# Nanobody edits at the surface of a mycobacterial Fur family regulator

Target, a Fur family transcriptional regulator from Mycobacterium: MNAEQLRQRLIAALAAAGEPMTTSVLLTTLNTGNTPADRPIVVEEVYRGLRILADQGVVRRVTGQPGRSAHWALTRITR

Starting nanobody: DVQLVESGGGLVQPGGSLRLSCAASGDIFRIYDMGWYRQAPGKQRELVATISSGGVTFYADSVKGRFTISRDNAKNTVYLQMNSLRPEDTAVYYCNADKILSSSLIEQYWGQGTLVTVSS

The two are predicted to dock like this:
Amino acid sequence: MNAEQLRQRLIAALAAAGEPMTTSVLLTTLNTGNTPADRPIVVEEVYRGLRILADQGVVRRVTGQPGRSAHWALTRITR
Amino acid sequence: DVQLVESGGGLVQPGGSLRLSCAASGDIFRIYDMGWYRQAPGKQRELVATISSGGVTFYADSVKGRFTISRDNAKNTVYLQMNSLRPEDTAVYYCNADKILSSSLIEQYWGQGTLVTVSS
């Protein structure tokens, strides 16, 4: 899976959840959806993809959450 | 380690303006994602606005077009300009600082809050 495909899957996972997701939950979600032929995704790839999407305004960090886990969500509206 | 001190709250008439400040001390401010949250009596704390370390902003729908978040890394301060204030904006406003420690871990800090009352 290339980096663009990973970013598209991150967007799809966040859209399906309808609520903030942690980096770890996104990692598990993407790896659960992989075929046997896919290489396992590592957390650093997920984080890098989220950072690129955040720089583009497609996702955002959801701060103010309990605990010490990084949370992410889609930016609600893009124009 | 970061300490956050909010200021600028007060009593204001509907339609008025206030500017909140959050002064940060401690670690390097410029690497933190900063945010304003508010809590009205009997309600859960809710997001108002955030500004990333890279300057990307996000606003709750209820404040878009009326509130502006900004940051001054030289002064270690984040601001919330609140215009066209409404009675429903009445709340204690909290500053939050959040930084990524690793791909999945964060460190966050909260201020003590500043009260904003919008009433005739």

The site spanned target helices bearing T23, V43 and Y47, a strand bearing R60 and R61, and a loop from T63 to A70. The binder engaged it mainly through CDR3, supported by CDR2 residue F58 and framework residues Y37 and W110. Numbering is sequential along each chain, without an antibody scheme.

All structures and binding effects were computed predictions, and none was measured. Each design was compared with its parent, the best design up to that point.

## CDR3 and the target loop

The first design carried L101->P/L105->P in CDR3, where L101 grazed target R68 and L105 packed against it. The pair was predicted to impair binding severely. No reliable complex was obtained. Proline restricts the backbone and removes an amide hydrogen, so either edit may have distorted CDR3.

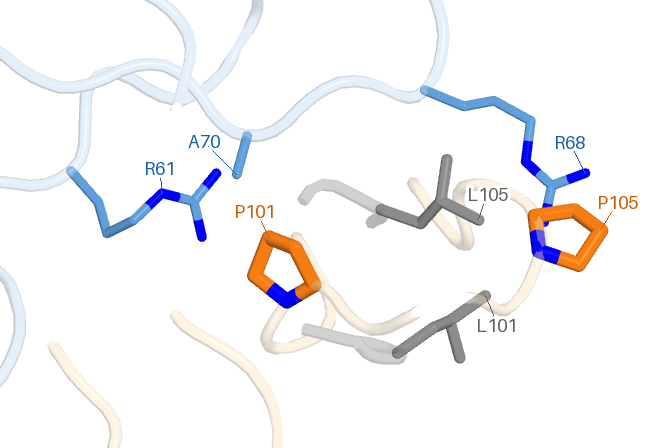
L101->P/L105->P overlaid on the parent's pose near target R61, R68 and A70, with old side chains gray, new ones orange and target residues blue. Throughout, dashed lines are the polar contacts of just the one model drawn; the text follows the consensus of the predictions, so the two can differ.

I106->D replaced a CDR3 residue that packed against target R68, S69 and A70 and shared a backbone hydrogen bond with R68. The edit was expected to weaken binding greatly. Its placement was uncertain, but a short, charged side chain would plausibly be a poor substitute for nonpolar packing, even near arginines.

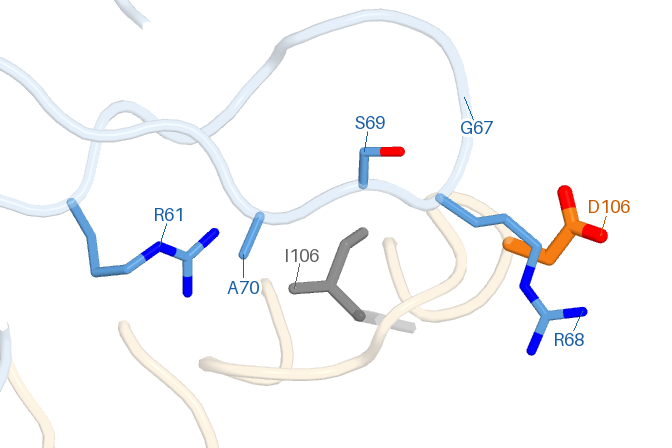
I106->D overlaid on the parent's pose, with target R61 and G67 to A70.

I106->E put a longer acid against the same loop. With this edit, the modelled complex was much less stable. Again no dependable pose emerged, suggesting that extra reach did not make a charge acceptable here.

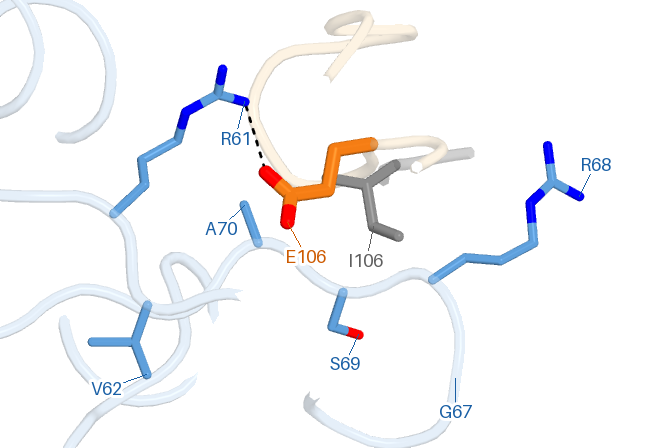
I106->E with target R61, V62 and G67 to A70.

N96->Y enlarged a CDR3 residue that only brushed target T63 and G64. The binder was predicted to hold the target less firmly. Y96 packed on T63, while binder D98 lost its packing there, and binder D33 and S53 gained polar contacts with target R51. The ring may have crowded the interface and shifted the binder.

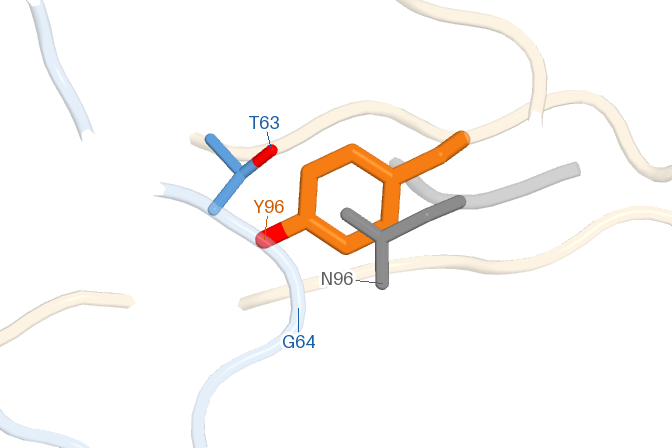
N96->Y with target T63 and G64.

S104->Q/I106->W altered both CDR3 residues that paired backbones with the target loop. S104 bonded to target A70 and packed on T23, while I106 lay along R68 to A70. Next to the parent, predicted binding was far worse. No credible pose resulted. Tryptophan may have been too bulky, although the edits were not separated.

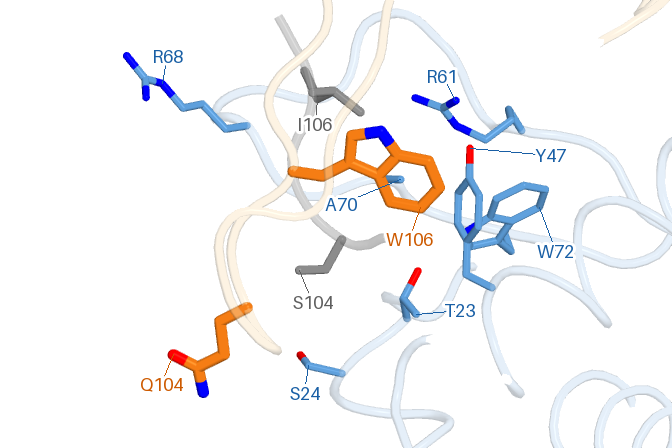
S104->Q/I106->W with target T23, S24, Y47, R61, R68, A70 and W72.

## The target's strand and helices

F58->E/I100->Y changed CDR2 residue F58, which rested on target R60, and CDR3 residue I100, which packed on target Y47 and R61. The combination was predicted to impair binding. E58 formed a salt bridge with R60, and Y100 kept the old packing while adding target W72 and a hydrogen bond to R61. These added contacts did not explain the decline.

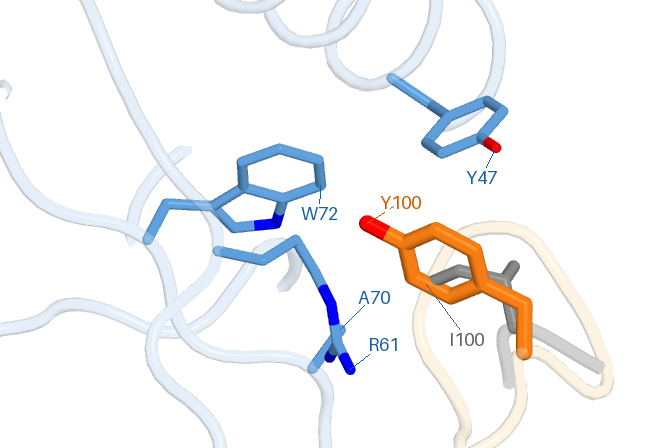
I100->Y with target Y47, R61, A70 and W72.

I100->E alone introduced an acid at the same contact with target Y47 and R61. It was expected to strengthen binding, and this design became the parent. E100 retained the packing, hydrogen-bonded to Y47 and formed salt bridges with target R51 and R61. Glutamate apparently suited the site because its methylene groups could pack while its carboxylate reached both arginines.

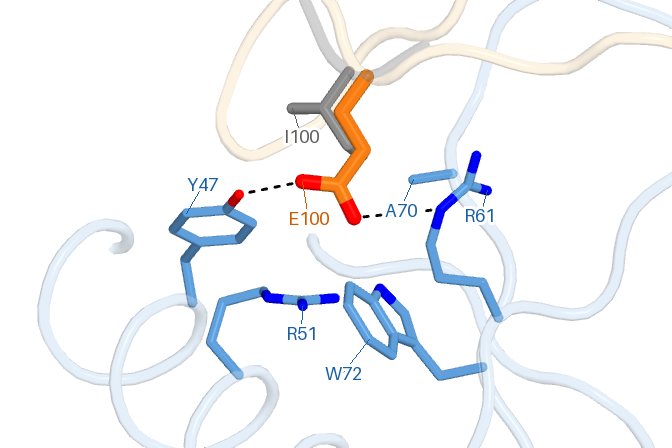
I100->E with target Y47, R51, R61, A70 and W72.

Next came S103->P/L105->F in CDR3. S103 packed on target V43 and Y47 and hydrogen-bonded through its backbone to T23, while L105 now only skimmed target R68. The modelled complex was more stable, and both edits were carried forward. P103 kept the T23 bond and Y47 packing, and F105 lightly touched R68 and A70. Contacts changed little, so proline may have stiffened a useful conformation, but neither edit was isolated.

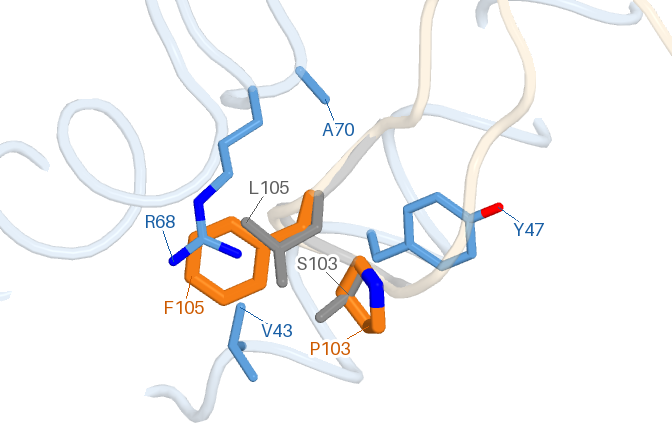
S103->P/L105->F with target V43, Y47, R68 and A70.

## Contacts on either side of the target loop

F58->M/I106->S replaced the ring on target R60 and the isoleucine along target R68 to A70. With these edits, the binder was predicted to hold the target much less firmly. It could not be placed with confidence. Lost nonpolar bulk at position 106 would fit the earlier results, though M58 may also have contributed.

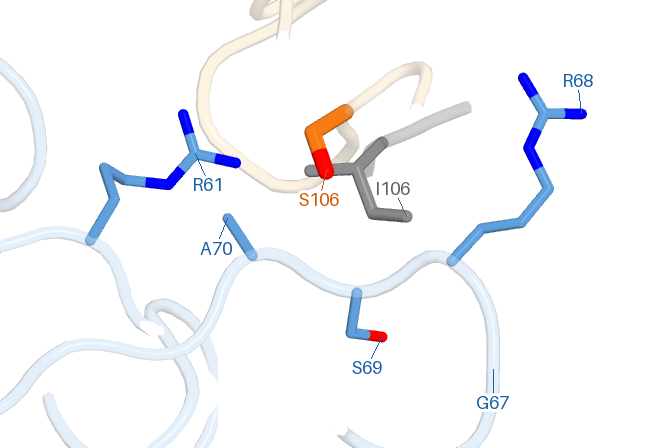
I106->S with target R61 and G67 to A70.

D98->E/F105->M lengthened the CDR3 acid that bridged to target R61 and packed on T63, and removed the ring that grazed target R68 and A70. Compared with the parent, computed binding was worse. E98 kept both contacts and added a hydrogen bond to the target G64 backbone. M105 packed on R68, and binder S104 on target T23. The contacts offered no clear reason for the loss.

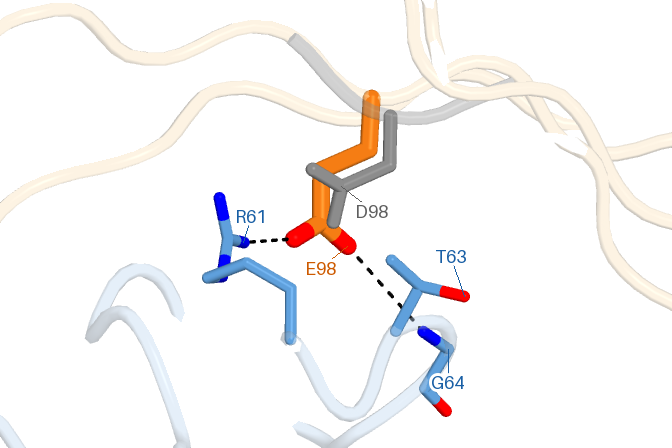
D98->E with target R61, T63 and G64.

## The helical face

S53->K/S104->M changed a CDR2 serine with no steady target contact and the CDR3 serine that now hydrogen-bonded to target S24 as well as to the A70 backbone. The pair was predicted to improve binding and was retained in the new parent. M104 gave up the S24 hydrogen bond but kept the backbone pairing and packed on target T23, S24 and V43. K53 lay near the like charge of target R51. Methionine packing was the more plausible benefit, although the edits were not tried separately.

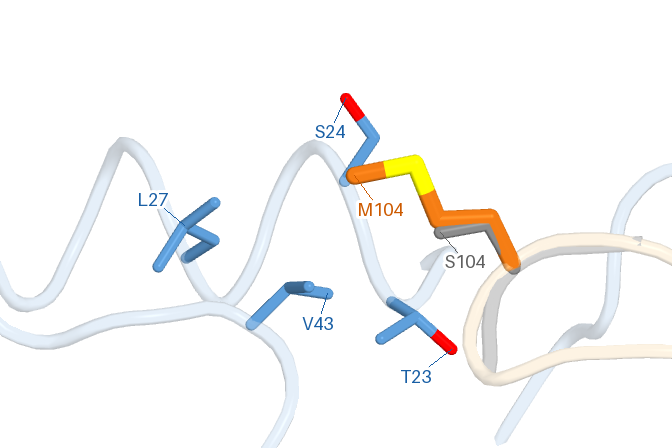
S104->M with target T23, S24, L27 and V43.

Y59->L/S102->K involved a CDR2 residue without steady target contact and a CDR3 residue at the edge of target Y47. The expected effect was weaker binding. L59 stayed clear of the target and K102 packed on Y47, but binder E100 lost its packing on Y47, as did M104 on target S24. Lysine may have disturbed its neighbours, or L59 may have acted indirectly.

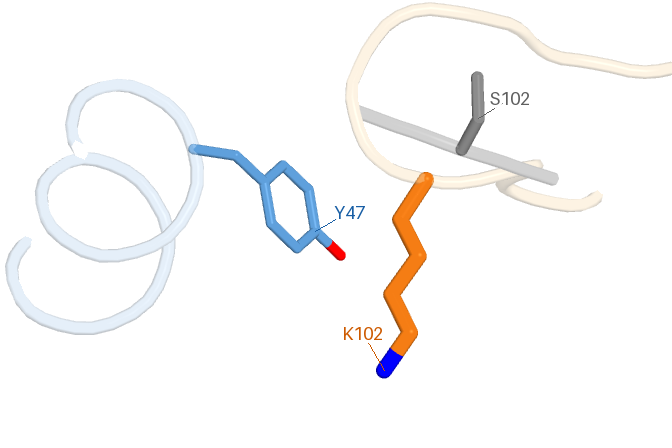
S102->K with target Y47.

## CDR3 and framework contacts along the target loop

L101->Y/Q108->E changed CDR3 residue L101, by now without a steady contact, and Q108, which hydrogen-bonded to the backbone of target Q65 and G67. The predicted complex was far less stable. Y101 made no lasting contact, and E108 merely brushed target T63 and G64. Binder Y37 lost its hydrogen bonds to their backbone and its G64 packing, although binder F58 and E100 gained packing on target T75 and W72, respectively. Glutamate lacks glutamine's amide donor, which may have loosened the loop's attachment.

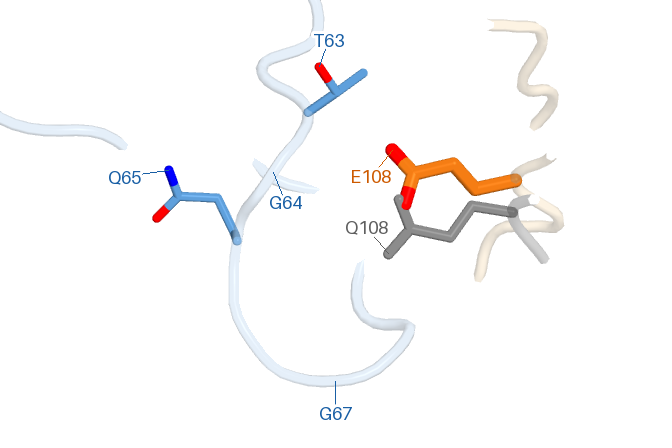
Q108->E with target T63, G64, Q65 and G67.

I106->M placed an unbranched nonpolar chain where isoleucine packed on target R68 and A70. The modelled binder held the target much less firmly. M106 kept those contacts and the R68 backbone bond, and also reached target R61 and S69. Binder Q108 gained a hydrogen bond to the target G64 backbone as Y37 lost one, and binder P103 lost the packing it had in the parent on target V43. Isoleucine's compact, branched shape therefore seemed to matter beyond its hydrophobicity.

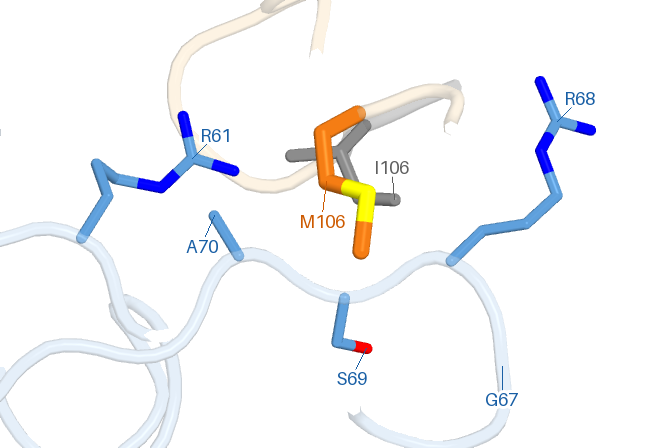
I106->M with target R61 and G67 to A70.

P103->M/Q108->Y replaced the proline against target T23, V43 and Y47 and the glutamine bonded to target Q65 and G67. Relative to the parent, predicted binding was far worse. M103 exchanged V43 for target E44, and Y108 packed on target T63 without the glutamine's hydrogen bonds. Binder Y37 lost target G64, and binder I106 lost its R68 packing, while I106 and binder D33 gained contacts with target R61. The larger side chains may have displaced the binder along the loop.

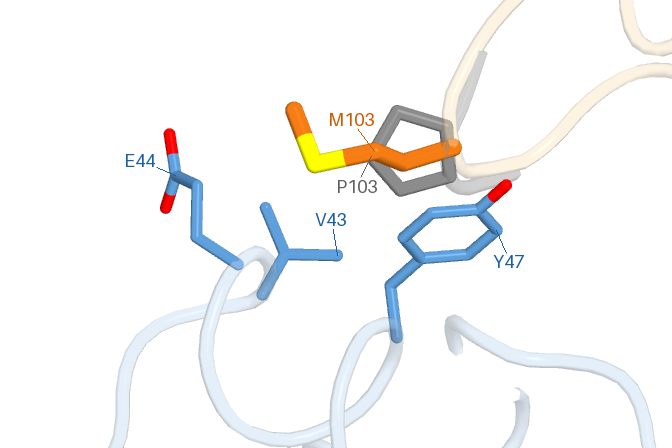
P103->M with target V43, E44 and Y47.

## CDR3 beside the target arginines

E100->G/L101->T removed the acid that engaged target Y47, R51 and R61 and changed its noncontacting neighbour. This was predicted to impair binding severely. No trustworthy pose was found. Glycine can supply neither the salt bridges nor the side-chain packing, a likely cause, though T101 was not examined alone.

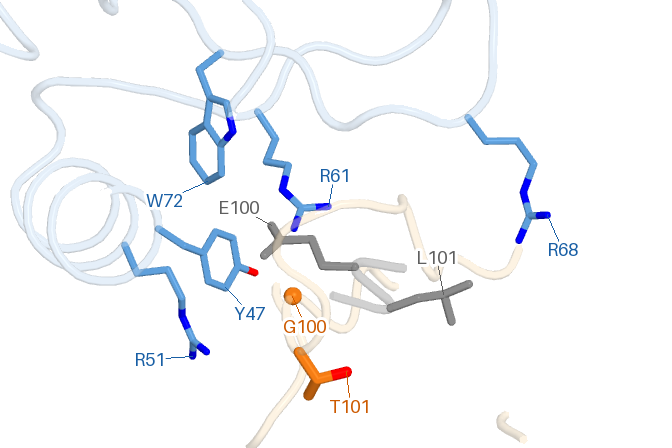
E100->G/L101->T with target Y47, R51, R61, R68 and W72.

L101->Y by itself changed only that noncontacting CDR3 residue. It was expected to leave binding about unchanged, and the parent was kept. Y101 also made no steady contact, which presumably explained the tolerance. This implicated Q108->E in the large predicted loss from L101->Y/Q108->E.

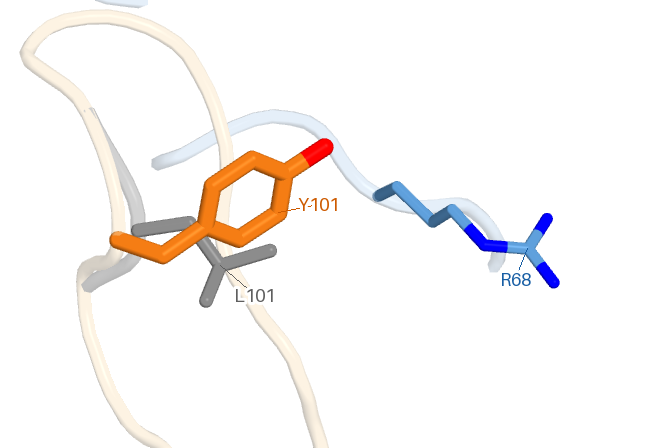
L101->Y with target R68.

## The interface as a whole

The best design carried S53->K/I100->E/S103->P/S104->M/L105->F. Its predicted binding was far better than that of the starting nanobody, and its interface was modelled with confidence.

Final sequence: DVQLVESGGGLVQPGGSLRLSCAASGDIFRIYDMGWYRQAPGKQRELVATISKGGVTFYADSVKGRFTISRDNAKNTVYLQMNSLRPEDTAVYYCNADKELSPMFIEQYWGQGTLVTVSS

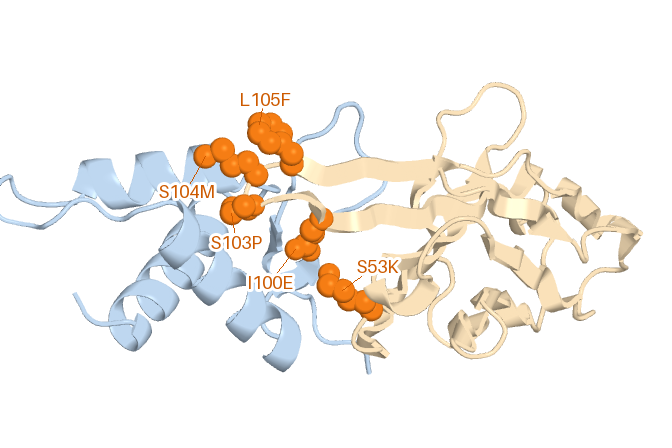
The final complex, with the target pale blue, the binder pale orange and side chains that differ from the start as orange spheres.

The predictions favored a binder that followed the target's T63 to A70 loop closely, with backbone pairing from positions 104 and 106, a branched isoleucine at 106, and hydrogen bonds from Y37 and the neutral amide of Q108. They favored glutamate at 100 for target Y47, R51 and R61, alongside aspartate at 98 for R61. Against the helices, the preferred design had proline at 103 and methionine at 104, though each arrived with a second edit. Binder F58 and W110 retained aromatic packing on target R60 and G64, respectively, while position 101 tolerated tyrosine.

The predictions argued against every replacement tried at 106, an acid at 108, tyrosine at 96 and paired prolines at 101 and 105. On this arginine-rich surface, an added acid or an extra contact was not enough, and the favored designs kept the hydrogen bonds to the target loop intact.